# A minibinder at the surface of Brevibacillus cytochrome c

The starting design was a 71-residue, three-helix minibinder that sat against a helical stretch and neighbouring loops of its target, cytochrome c from Brevibacillus.

Target sequence: MKVVAPLLLAVMWTFPSQEVGDSAKAELAYRNNCMICHGPALEGGFGPALSHVGSRKTKAQIVRQIQNGGVLMPAFRTQLDAGTIQVLAEWLFAKK

Starting design: SEEEFEEVLAESLEEYEPKWVRRMRRLGGYSPQNEAMFKPIFRGAFRRIYRRVGSARRARRVLRRLLAPRF

Binder F38, F42, A45, L67 and F71 gathered around target F46. Binder W20, N34, M37 and I41 met target I36, while helices 2 and 3 reached the target loop carrying V71 and L72. All structures and outcomes here were computed predictions, not laboratory measurements. Each design was built on and compared with the best so far, called the template.

## The tail and target P48

R70H replaced an arginine in the binder's tail that lay against target G47 and P48. According to the prediction, it made the binder worse at holding the target. The complex could not be modelled with confidence, so the histidine's contacts were unknown.

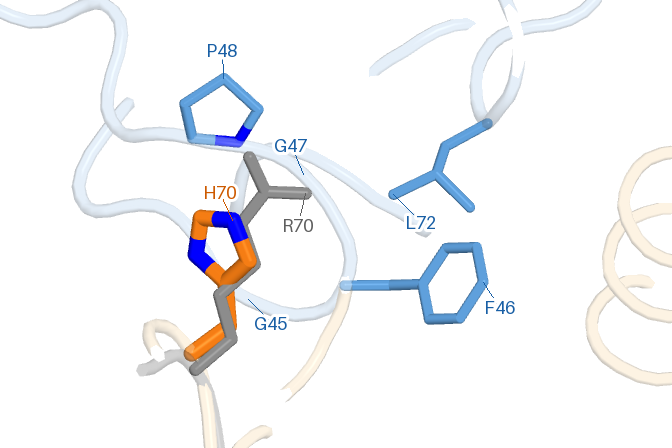
R70H, with the old side chain in gray, the new one in orange and target G45, F46, G47, P48 and L72 in blue. Only one of the repeated predictions is pictured each time, with dashes for its possible hydrogen bonds; a bond that most other predictions lack is treated as absent in the text.

R70L put leucine in place of the same arginine. Recognition of the target was expected to deteriorate. Again no reliable placement emerged. Both replacements may have lacked arginine's reach or charge, and R70 stayed.

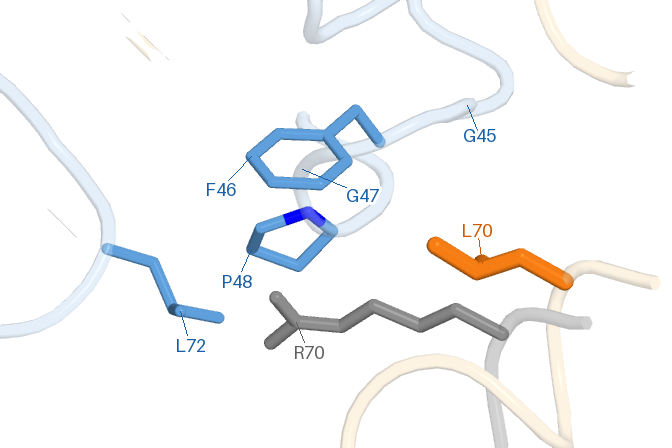
R70L beside target F46, G47 and P48.

## Around target I36 and V71

A36R and M37Q came together. Binder A36 had no stable contact, while M37 rested on target I36. In the model, the pair tended to leave binding alone, and it was not kept. R36 found no steady partner, and Q37 only grazed target I36.

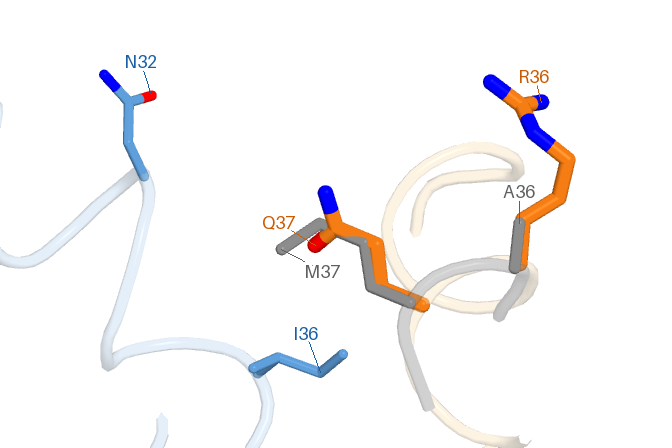
M37Q and A36R with target N32 and I36.

R48M removed an arginine that hydrogen-bonded to the backbone of target G70 and V71. The computed verdict on binding: worsened. The binder's position became uncertain, plausibly because the methionine side chain could not donate those bonds.

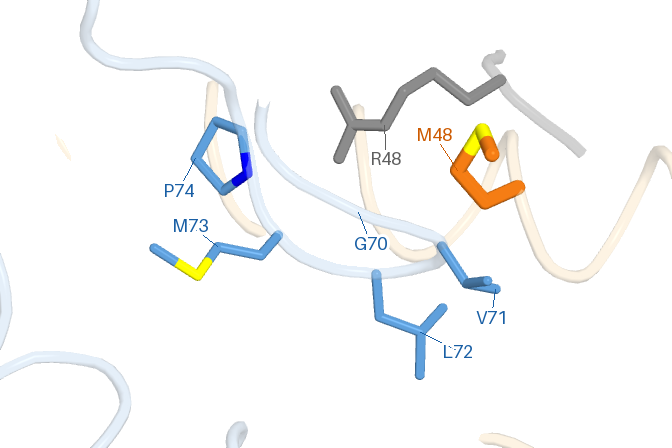
R48M beside the target loop from G70 to P74.

S12V changed a helix 1 serine with no consistent target contact. The prediction left the binder no better or worse at holding the target. Valine also stayed clear of the interface, and the starting design remained the template.

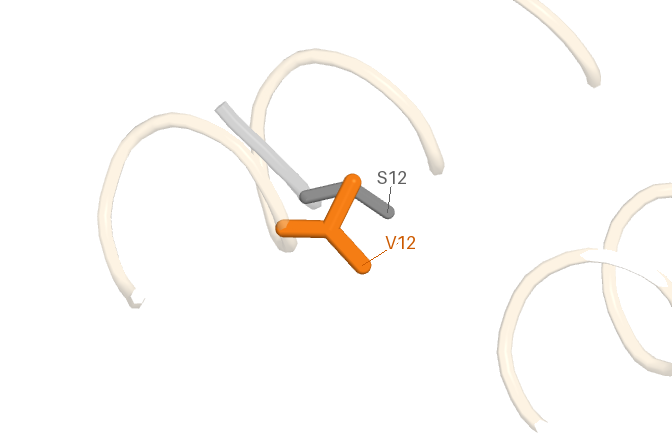
S12V, with no target residue near enough to draw.

M37K exchanged the methionine on target I36 for lysine. Recognition was predicted to improve, and this design became the template. K37 still lay against I36, suggesting that its carbon chain preserved the nonpolar contact while its amine added a useful polar tip.

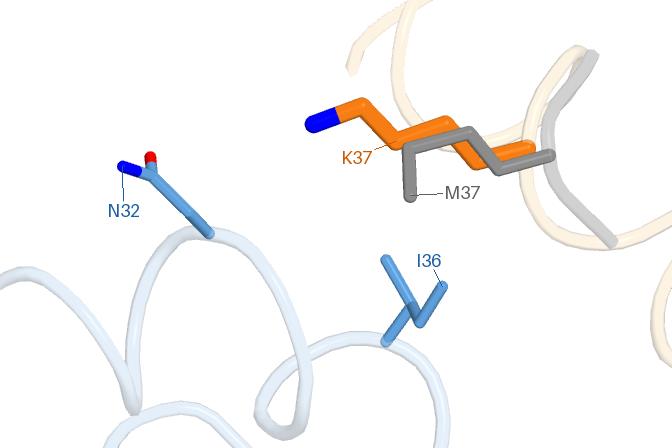
M37K with target N32 and I36.

## Target F46 and the rim from N32 to E43

L67E introduced an acid where a helix 3 leucine touched target F46. The substitution tended to worsen modelled binding. E67 still met F46, but binder R70 lost its hold on target F46 and G47, and binder F71 left target G45. Charge beside the aromatic ring probably unsettled the tail, outweighing new contacts from binder Y16, M24 and F38.

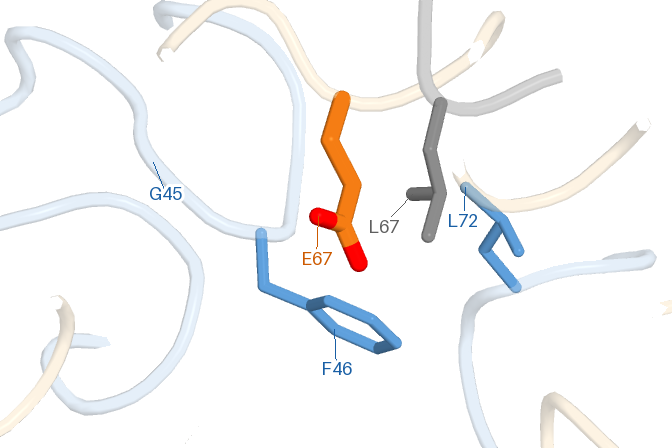
L67E with target G45, F46 and L72.

L27K and I49L altered a helix 1 leucine lying on target P40 and E43 and a helix 2 isoleucine on target V71. The predicted verdict was improved binding, and both entered the template. Each kept its partners. Binder R23 gained a hydrogen bond to the backbone of target G44, and binder R52 and L63 reached target V71 and L72, respectively, although binder I41 left target C37. Lysine may have complemented the acidic E43, but neither substitution was tested alone.

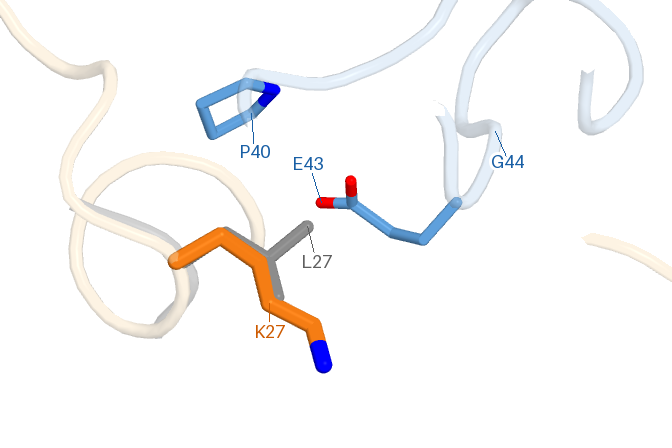
L27K with target P40, E43 and G44.

K37I replaced the lysine, which in this template hydrogen-bonded to the backbone of target N32. According to the prediction, the binder became far worse at holding the target. I37 touched target I36, but its side chain could not make that bond. With methionine and glutamine also behind lysine, the position appeared to prefer a long, positively charged donor.

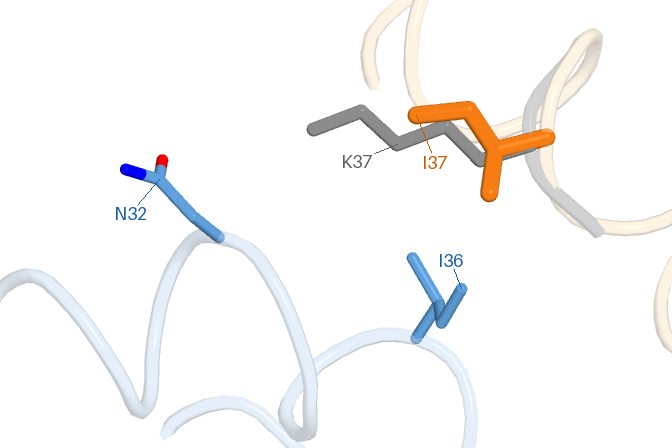
K37I beside target N32 and I36.

R23H changed a helix 1 arginine that bonded to the backbone of target E43 and G44 and leaned on G45. Recognition was expected to improve, and the substitution was carried forward. H23 kept the G44 bond while both resting against and hydrogen-bonding to E43. The compact ring perhaps fitted this turn more closely.

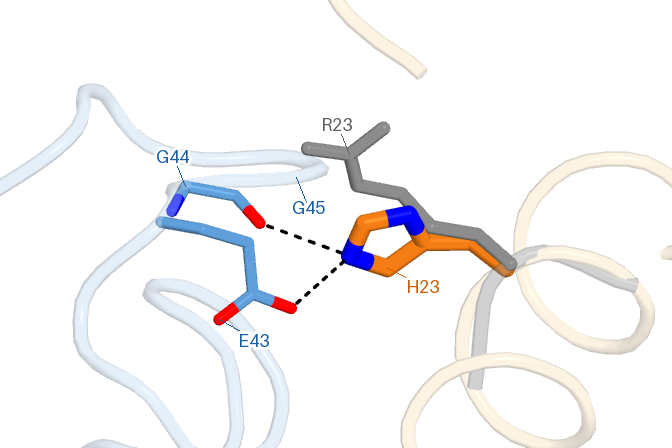
R23H with target E43, G44 and G45.

L67Y and F71D changed two binder residues on target F46, the second of which also touched target G45. Together they tended to worsen predicted binding greatly. Y67 met target F46 and L72, but D71 had no lasting contact, and binder R70 let go of target G45, F46 and G47. New contacts from binder Y16 and F38 did not compensate. The loosened tail was a likely cause, though either substitution could have been responsible.

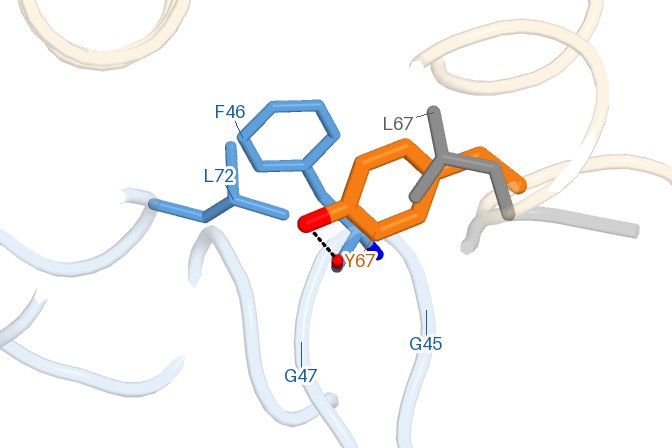
L67Y with target G45, F46, G47 and L72.

## The target V71 loop and the wider interface

R48F placed an aromatic ring where arginine bonded to the backbone of target G70 and V71. The computed verdict on binding: much worsened. F48 touched V71 without those bonds, and binder L49 and R52 lost contact with it. Alongside R48M, this suggested that the loop needed hydrogen-bond donors more than nonpolar bulk.

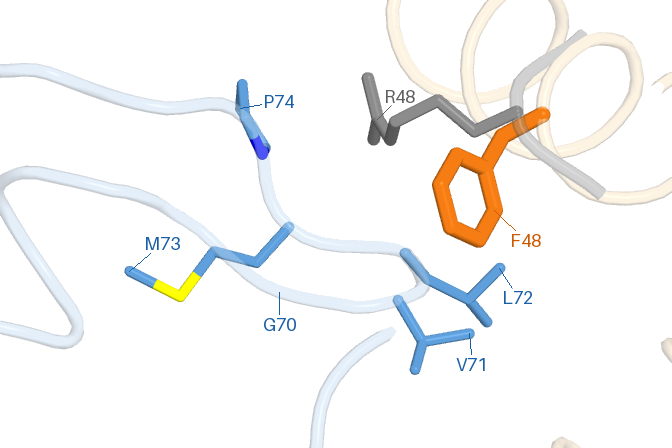
R48F beside target G70, V71 and L72.

H23K and N34W replaced the histidine on target E43 and G44 and a helix 2 asparagine on target I36. The prediction made this binder far worse at holding the target. K23 touched only target G45, W34 lay on target M35, and binder R48 gained a bond to the backbone of target L72. Either the lost histidine bonds or tryptophan's bulk could have explained the drop.

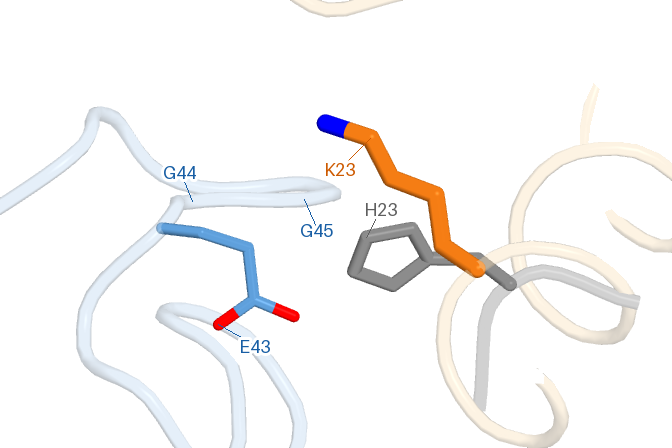
H23K with target E43, G44 and G45.

I41F enlarged a helix 2 residue resting on target I36. Recognition was predicted to deteriorate. F41 spread across target I36, C37, F46 and P74, while binder R48 traded its backbone bond with target G70 for one with L72. The ring may have nudged that anchor out of position despite touching more of the target.

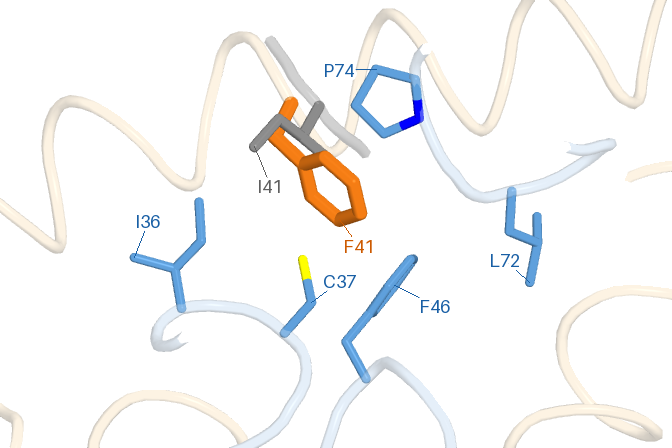
I41F among target I36, C37, F46, L72 and P74.

K27H and F71T changed the lysine on target P40 and E43 and the phenylalanine on target G45 and F46. The pair tended to worsen modelled binding sharply. H27 kept its partners and added a hydrogen bond to E43, but T71 made no steady contact, and binder R70 again released target G45, F46 and G47. The resemblance to the F71D design pointed to the missing phenylalanine, without isolating it.

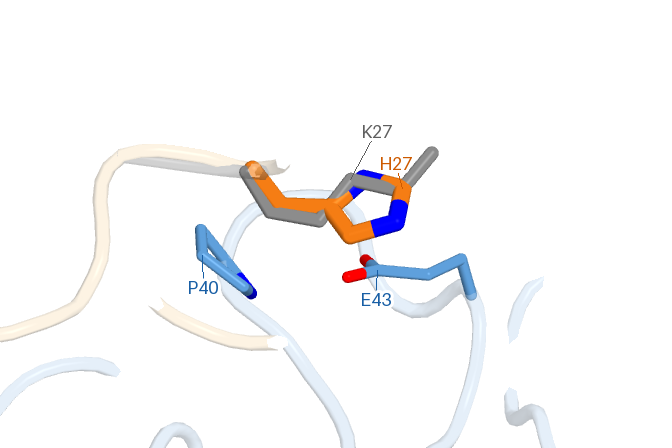
K27H beside target P40 and E43.

R60L changed a helix 3 arginine with no regular target partner. The predicted verdict was steady binding, and the template was retained. L60 likewise stayed off the target, which probably explained the indifference.

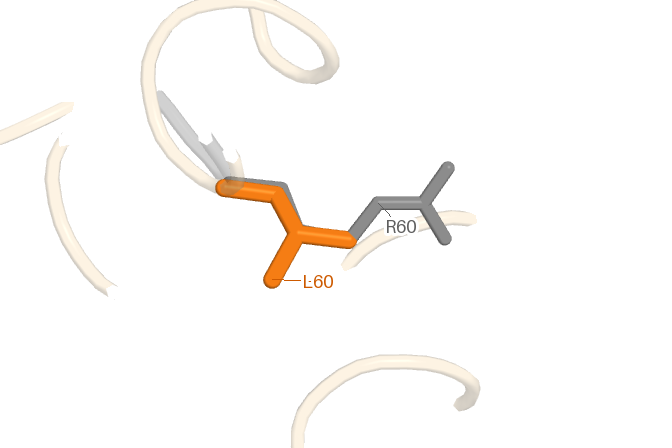
R60L, with no target residue close enough to show.

## The interface as a whole

The best design carried R23H, L27K, M37K and I49L. Its predicted binding was far better than that of the start, and its interface was modelled with confidence.

Final design: SEEEFEEVLAESLEEYEPKWVRHMRRKGGYSPQNEAKFKPIFRGAFRRLYRRVGSARRARRVLRRLLAPRF

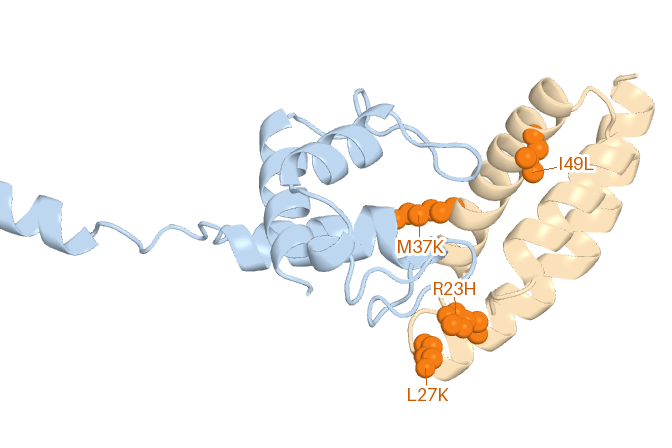
The final complex, with the target in pale blue, the binder in pale orange and side chains that differ from the start as orange spheres.

The predictions favored a nonpolar centre, with binder F38, F42, A45, L67 and F71 around target F46 and binder L49, L63 and L66 along target V71 and L72. Around it they favored hydrogen-bond donors facing the target's backbone: binder W20 to target I36, K37 to N32, R48 to G70 and V71, and R70 to F46. Near target E43, they preferred histidine at binder position 23, beside a K27 whose benefit could not be separated from that of L49.

They argued against nonpolar replacements for binder K37 or R48, shorter residues at 70, an acid at 67, an aromatic ring at 41 and paired substitutions that removed H23 or F71. Changes away from the interface offered little, and added contacts did not rescue designs that disturbed the tail or the backbone hydrogen bonds.